Researcher: The binder covers a patch of helix, strand and loop where hydrophobic side chains lie beside several glutamates. The target is a bacterial DUF4258 domain-containing protein, and the binder is a nanobody, numbered sequentially rather than by an antibody scheme.

Target: MIQKSIEQYEVVESIMSGEIIEEYPQDKYSPSCLIYGKTRAGRELHVQVSLPPKVVVITTYPPNPDEWIDGRIRRPK

Starting binder: QLQLVESGGGLVQAGGSMRLSCAASRNIERLSVGWHRQAPGKQRELVAKILLLFTGYADSVKGRFTISRDNTKNTVYLQMNSLKVEDTAVYYCAAKDSLEGLDYWGQGTQVTVSS

Predicted structure:
């Protein structure tokens, strides 16, 4: 069974519908942040991006509901 | 606190161009900033948004409107080309700081497109 991949257009759609929900200023290689958003089809994504001056997508994945409330609020451990 | 002040609205003929400005009272580079519009009797709709270096547009304005930001002036712009009568609305600048849970809105600027 192949896991559903995330297409480049889905990443763009989720960033443009989305909001920064966490920042990681102490990321070892480059400061970064986490964006929560939805594609036009309603797929929820987290997109981690580096912060200016060079903004790149680091990783993307659907939020794990065991770790996140509504994809935005990190659950306590 | 963040204050947003829109300017640049007015009357323009269909087919014309206009640039709106949204001046912010502090740096907004890491905020989601967008332009919304509301025509009489209609719901407010997002027109364009900028977040970091990413931009996005409503389908109704794509290819005609361009959002940009000048971080040295803490200002976001909306360049509107090929204006249509249906673009007539009050245009609002909005910024969202989701980390603090705060939304900020300007008071709006009227854009009227005549045929």
């Amino acid at each position: 069974m192949i896991q559903k991949s995330i297409e480049q257009y889905e990443v763009v759609e989720s960033i443009m519908s989305g909001e920064i929900i966490e920042e990681y200023p102490q990321d070892k290689y480059s400061p970064s942040c986490l964006i929560y958003g939805k594609t036009r089809a309603g797929r929820e994504l987290h997109v981690q991006v580096s912060l200016p001056p060079k903004v790149v997508v680091i990783t993307t994945y659907p939020p794990n509901p065991d770790e996140w409330i509504d994809g935005r609020i990190r659950r306590p451990k | 606190q963040l204050q947003l002040v829109e300017s640049g609205g007015g009357l323009v003929q269909a087919g014309g161009s206009m640039r709106l400005s949204c001046a912010a009272s502090r740096n907004i580079e890491r905020l989601s900033v967008g332009w919304h519009r509301q025509a009489p009797g209609k719901q407010r709709e997002l027109v364009a948004k900028i977040l970091l270096l990413f931009t996005g547009y409503a389908d109704s304005v794509k290819g005609r409107f361009t959002i940009s930001r000048d971080n040295t002036k803490n200002t976001v712009y909306l360049q509107m080309n090929s204006l249509k009568v249906e673009d007539t609305a009050v245009y609002y600048c909005a910024a969202k700081d989701s980390l603090e849970g705060l939304d900020y809105w300007g008071q709006g600027t009227q854009v009227t497109v005549s045929s």

Modeller: All structures and changes in binding here are computed, and none is confirmed by experiment. The binder's CDR2 loop covers the hydrophobic area around target Ile15, Ile20 and Val55. CDR3 follows the target strand from Glu19 to Glu23, and CDR1 reaches target Pro52.

Researcher: The starting binder is our first parent. Its Leu51 rests against target Ile20 and Ile35, and its Ser98 hydrogen-bonds to target Glu19. What is the expected binding outcome of L51T/S98P?

Modeller: Probably greatly diminished binding, with no reliable placement on the target. Threonine may be too small and polar for the isoleucines, and proline may distort CDR3, but this step cannot separate the two.

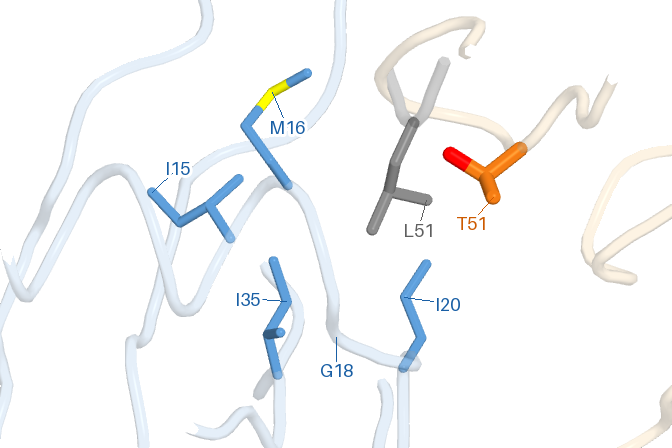
L51T beside target Ile20 and Ile35, with the old side chain gray, the new one orange and target residues blue. These views use one predicted model apiece and draw its polar contacts as dashes; the text follows the consensus of the predictions, so the two can differ.

Researcher: Binder Lys49 hydrogen-bonds to the backbone of target Met16 and Gly18, while binder Leu53 touches target Val55. What consequence does K49V/L53W have for binding?

Modeller: Predicted binding becomes much weaker, and the complex is uncertain. Valine's side chain cannot donate those hydrogen bonds, though tryptophan's bulk could also be responsible.

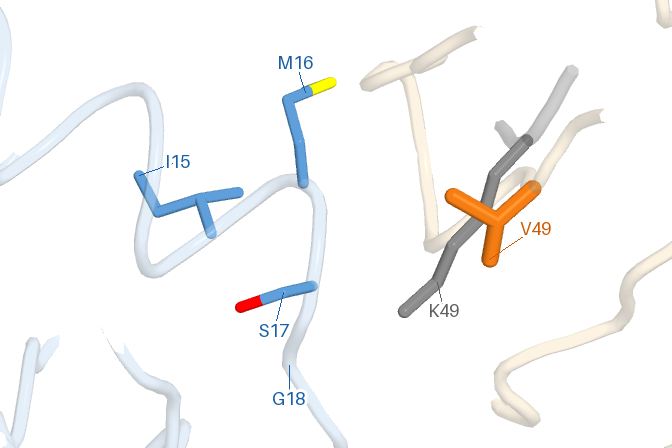
K49V near target Met16, Ser17 and Gly18.

Researcher: Binder Glu29 touches target Pro52, binder Leu51 meets the two isoleucines, and binder Phe54 lies against target Ile15, Met16, Val49 and Val55. Tell me if E29M/L51V/F54N compromises binding.

Modeller: Yes, binding is predicted to suffer. The new contacts are unclear, but shrinking two hydrophobic side chains, and making one polar, plausibly leaves the patch poorly covered.

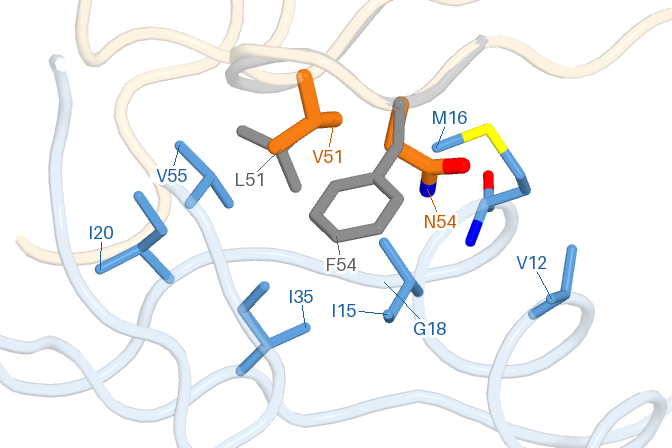
F54N and L51V, laid onto the parent's pose, near target Ile15, Ile20, Ile35 and Val55.

Researcher: Binder Gly101 has no consistent contact with the target. What is the expected outcome of G101R?

Modeller: Probably about unchanged binding, so the parent stays. Arg101 reaches target Ile73 and binder Arg30 meets target Leu51, but binder Glu29 leaves target Pro52 and binder Leu99 leaves target Ile20. The gains and losses may cancel.

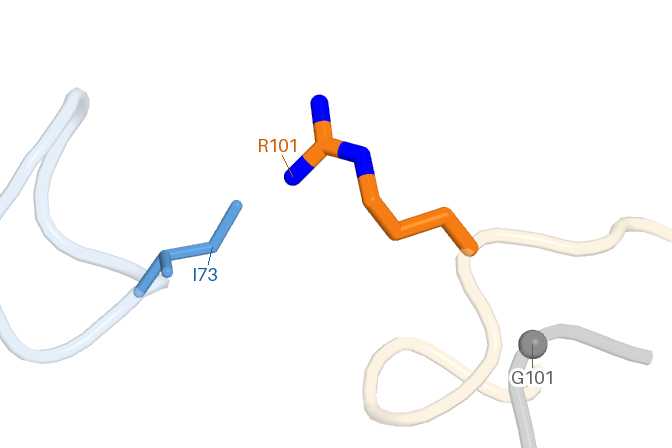
G101R beside target Ile73.

Researcher: Binder Lys49 holds the target backbone, binder Leu52 touches target Leu51, Pro52 and Val55, and binder Leu99 lies along target Ile20 to Glu23. What does K49V/L52V/L99F do to binding?

Modeller: Modelled binding becomes weaker, with no dependable structure. Both steps containing K49V fare poorly, which suggests the lysine's hydrogen bonds matter, although neither isolates it.

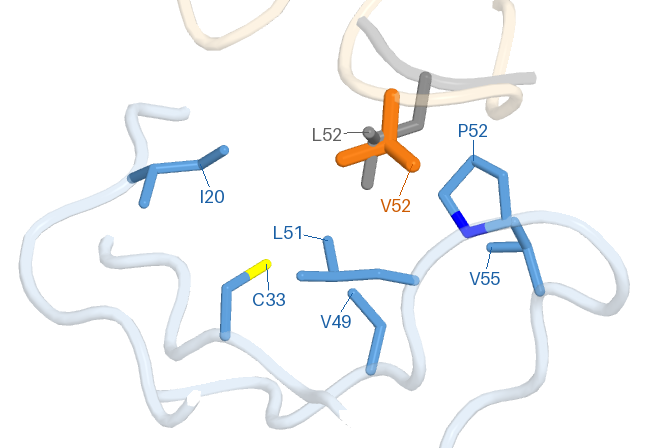
L52V near target Leu51, Pro52 and Val55.

Researcher: Binder Gly56 only grazes target Met16, and binder Ser98 has its hydrogen bond to target Glu19. Tell me if G56F/S98W compromises binding.

Modeller: No, predicted binding is about the same, and neither substitution is kept. Phe56 meets target Ile15 and Met16, and Trp98 meets target Glu19 and Ile21. Other contacts shift, with binder Phe54 losing target Met16, so the added bulk may merely redistribute the packing.

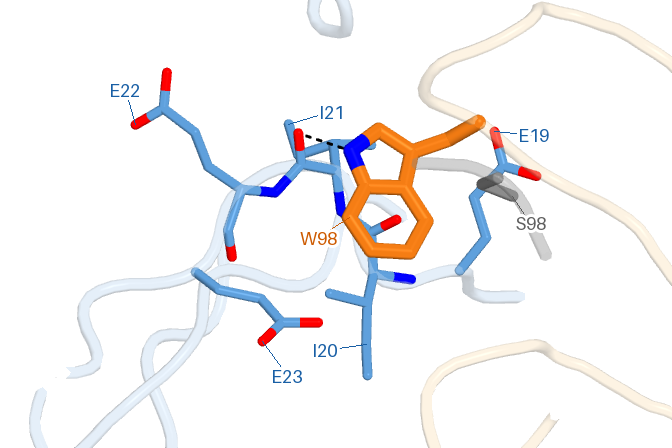
S98W beside target Glu19 and Ile21.

Researcher: Binder Arg30 lightly brushes target Ile20, Glu23 and Leu51, and binder Thr55 skims target Met16. What should we expect from R30Y/T55E?

Modeller: Probably diminished binding. The variant cannot be placed with confidence, and such slight original contacts do not explain the loss.

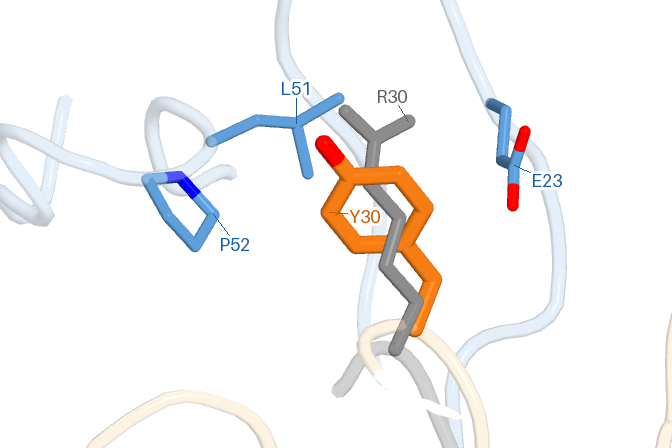
R30Y near target Glu23, Leu51 and Pro52.

Researcher: Back to binder Ser98 and its hydrogen bond with target Glu19. What consequence does S98L alone have?

Modeller: Essentially none; computed binding is about level, and the parent stays. Leu98 lies against target Glu19 and Ile21, while binder Lys49 replaces binder Lys96 as the salt-bridge partner of Glu19. The serine's hydroxyl therefore seems dispensable.

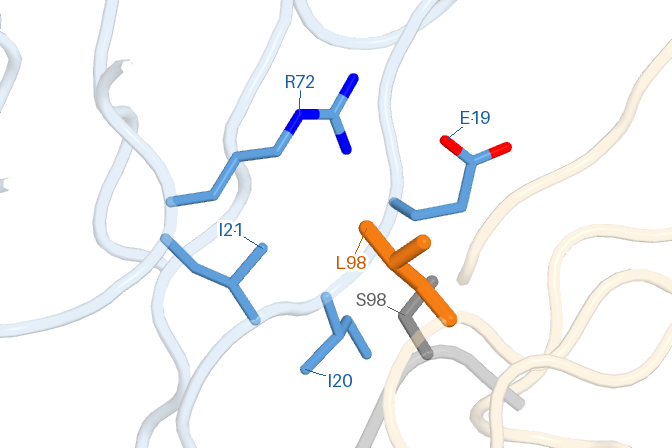
S98L near target Glu19, Ile21 and Arg72.

Researcher: In the parent, binder Lys96 forms that salt bridge with target Glu19. Tell me if K96R compromises binding.

Modeller: It doesn't; it strengthens predicted binding, and this variant becomes the parent. Arg96 keeps the bridge, while binder Ser98 moves its hydrogen bond from target Glu19 to the backbone of target Ile20. Arginine's longer reach and flat, charged end may suit the carboxylate better and let CDR3 settle against the strand.

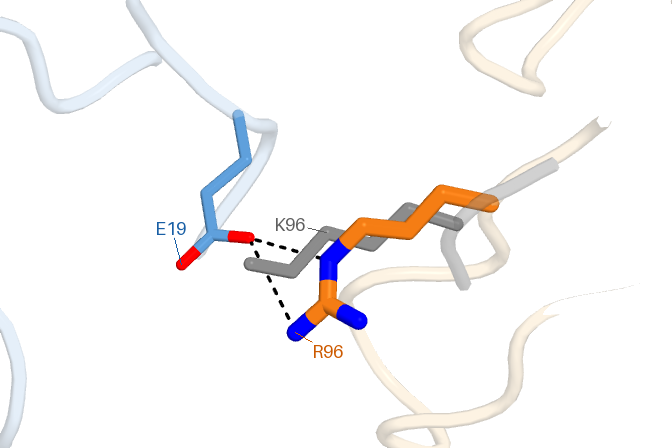
K96R beside target Glu19.

Researcher: In this parent, binder Glu29 touches target Pro52, binder Arg30 forms a salt bridge with target Glu23, and binder Thr55 skims target Met16. What is the expected outcome of E29D/R30N/T55L?

Modeller: Probably diminished binding, with no trustworthy arrangement of the pair. Asparagine gives up the salt bridge and offers little hydrophobic surface in return, but the other substitutions may contribute.

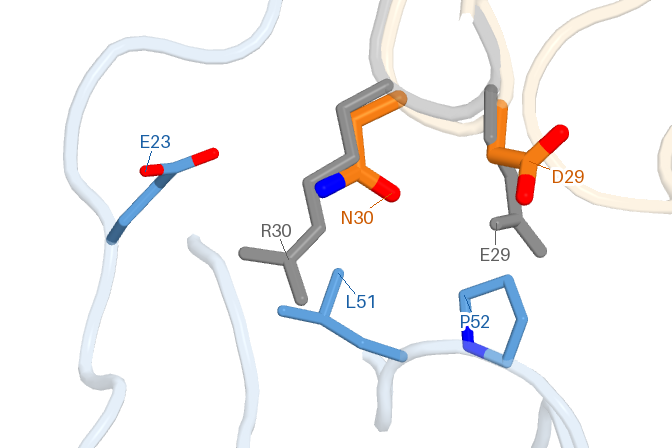
R30N and E29D near target Glu23, Leu51 and Pro52.

Researcher: R30H changes only the binder arginine paired with target Glu23. What consequence does it have?

Modeller: Predicted binding becomes weaker. His30 hydrogen-bonds to target Glu23 and touches target Leu51, but these contacts apparently do not repay the loss of the charge pairing.

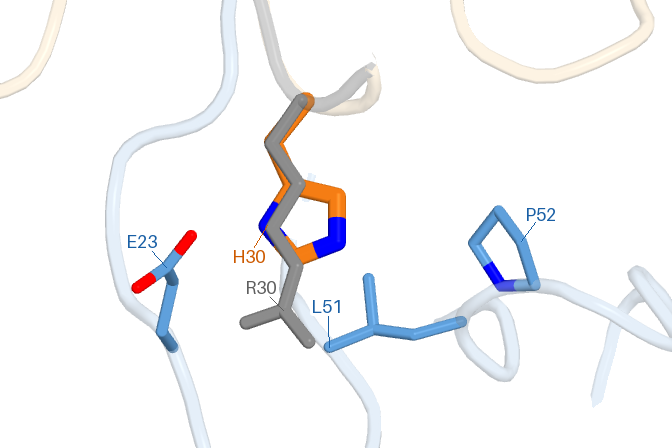
R30H beside target Glu23 and Leu51.

Researcher: Binder Leu51 now rests on target Ile20, and binder Leu99 on target Ile20, Ile21 and Glu23. Tell me if L51R/L99F compromises binding.

Modeller: Yes, severely in the prediction, and no clear bound position emerges. Arginine would bring a charge into a hydrophobic site, a likely cost, though the phenylalanine may also fit badly.

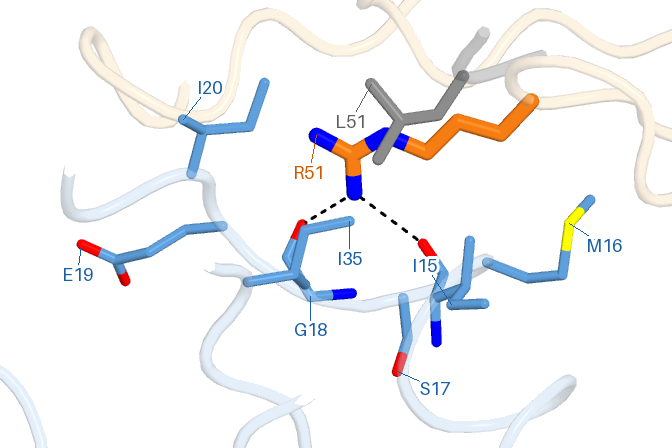
L51R near target Ile15, Ile20 and Ile35.

Researcher: What is the expected outcome of L51E alone, replacing that same binder leucine against target Ile20?

Modeller: Probably greatly diminished binding. The contacts are uncertain, but here a single substitution accounts for the loss. Burying a carboxylate against isoleucine is likely costly, and together with the threonine, valine and arginine variants, this suggests the site needs a substantial nonpolar side chain.

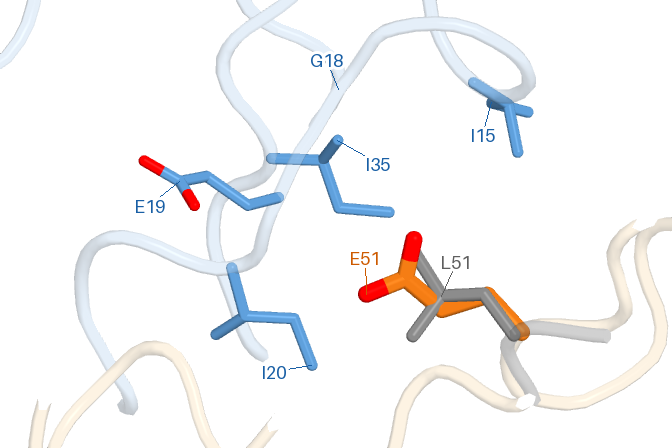
L51E near target Glu19, Ile20 and Ile35.

Researcher: Binder Leu52 touches target Leu51 and Val55, and binder Leu53 also meets that valine. Binder Ser98 lies against target Glu19 and bonds to the backbone of target Ile20. What does L52I/L53I/S98D do to binding?

Modeller: Very little, by prediction, so the parent stays. Both isoleucines touch target Val55, and Ile52 also reaches target Pro52. Asp98 keeps the backbone bond but sits near the like-charged target Glu19, and the salt bridges from binder Arg30 and Arg96 disappear. The contacts do not explain why this costs so little.

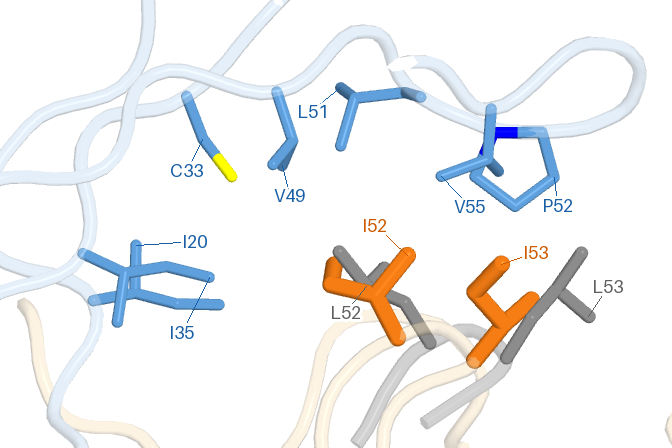
L52I and L53I near target Leu51, Pro52 and Val55.

Researcher: Binder Leu51 meets target Ile20, binder Phe54 meets target Ile15, Val49 and Val55, and binder Ser98 has its bond to the target backbone. Tell me if L51F/F54W/S98G compromises binding.

Modeller: It doesn't; predicted binding is far stronger, and all three substitutions pass into the new parent. Phe51 spreads across target Ile15, Met16, Glu19, Ile20 and Ile35, and Trp54 covers target Val12, Ile15, Met16, Val55 and Val57. Gly98 hardly reaches the strand, while binder Leu99 gains target Glu22. The larger rings probably fill the hydrophobic patch more completely, although no substitution can be credited alone.

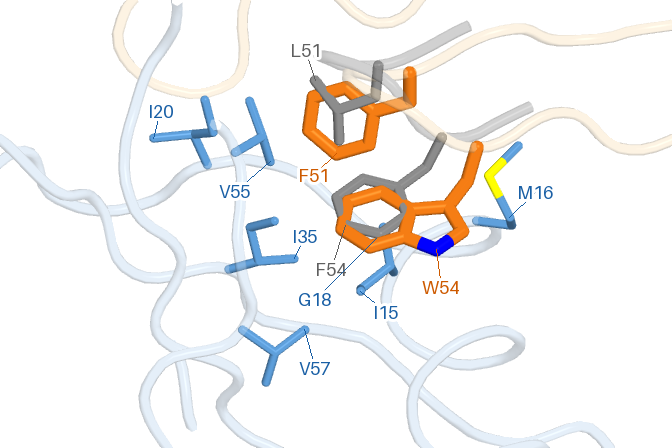
F54W and L51F among target Ile15, Met16, Ile20, Ile35, Val55 and Val57.

Researcher: Binder Arg30 now pairs with target Glu23 and touches target Leu51, while binder Gly101 still has no steady partner. What is the expected outcome of R30L/G101R?

Modeller: Probably improved binding, and this becomes the parent. Leu30 nestles against target Ile20, Leu51 and Pro52, and binder Leu99 gains a backbone-to-backbone hydrogen bond with target Ile20. Arg101 only brushes target Arg72 and Ile73. Since G101R alone changes little on an earlier parent, leucine is the likelier contributor, perhaps supplying enough hydrophobic contact to outweigh the lost salt bridge where histidine does not.

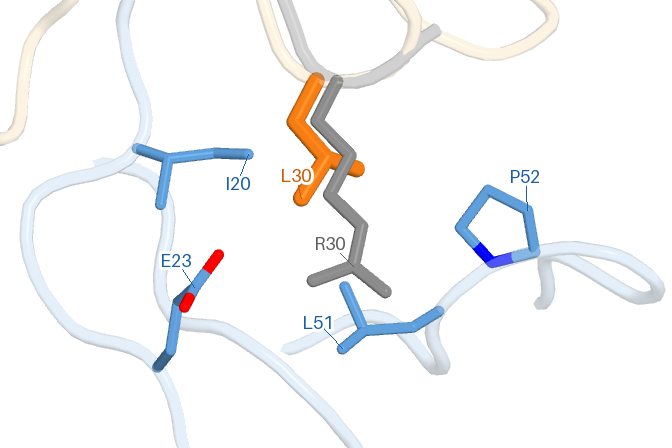
R30L near target Ile20, Glu23, Leu51 and Pro52.

Researcher: Binder Leu30 and Arg101 sit as you describe, and binder Trp54 covers target Ile15, Met16, Val55 and Val57. What consequence does L30I/W54P/R101M have?

Modeller: Predicted binding becomes much weaker, without a credible complex. Proline removes the broad ring and constrains the CDR2 backbone, making it the main suspect, so this step says little about the other two substitutions.

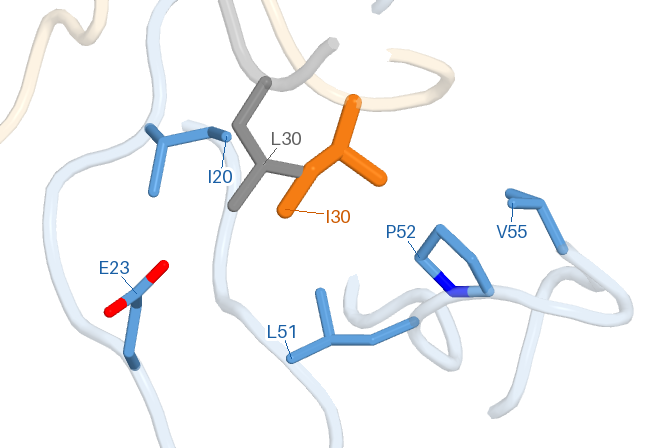
L30I near target Ile20, Leu51 and Pro52.

Researcher: Binder Leu52 now just grazes target Ile35, Val49 and Val55. Binder Trp54 covers the same patch, and binder Leu99 runs along target Ile20 to Glu23 with its backbone bond. Tell me if L52W/W54P/L99I compromises binding.

Modeller: Yes, a large loss is predicted, and the new contacts are unresolved. W54P recurs here, which again suggests that position matters, though a bulky Trp52 or a differently branched Ile99 could add to the damage.

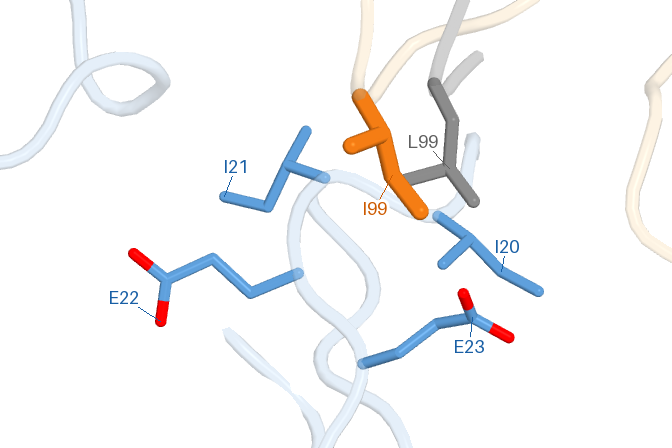
L99I beside target Ile20, Ile21, Glu22 and Glu23.

Researcher: Which design comes out best overall?

Modeller: The parent carrying R30L/L51F/F54W/K96R/S98G/G101R. It is predicted to bind far better than the starting binder, and its interface is modelled with confidence.

Final binder: QLQLVESGGGLVQAGGSMRLSCAASRNIELLSVGWHRQAPGKQRELVAKIFLLWTGYADSVKGRFTISRDNTKNTVYLQMNSLKVEDTAVYYCAARDGLERLDYWGQGTQVTVSS

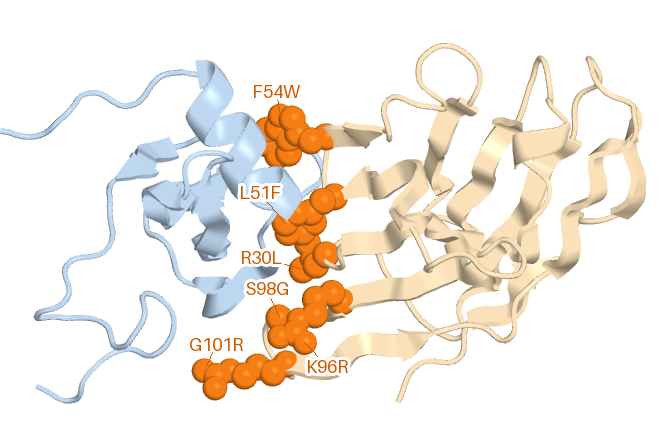
The whole final complex, with the target pale blue, the binder pale orange and side chains that differ from the start as orange spheres.

Researcher: What does this target want from a binder?

Modeller: The predictions favor broad hydrophobic coverage with a few polar anchors. Binder Phe51 and Trp54, introduced together, put aromatic rings over target Ile15, Ile20, Ile35 and Val55. Binder Leu30 extends the coverage to target Leu51 and Pro52, and binder Leu99 lies along the strand, bonded to its backbone. For anchors, they favor binder Arg96 against target Glu19 and, less certainly, binder Lys49 against the backbone of target Met16.

Binder position 98 accepts varied side chains, and positions 52 and 53 tolerate isoleucine, but added bulk at 56, 98 or 101 shows no clear benefit of its own. The predictions argue against a charge at binder position 51, most clearly glutamate, and against histidine at 30. On the weaker evidence of combined substitutions, they also disfavor shrinking 51, replacing Lys49 with valine, and putting asparagine or proline at 54.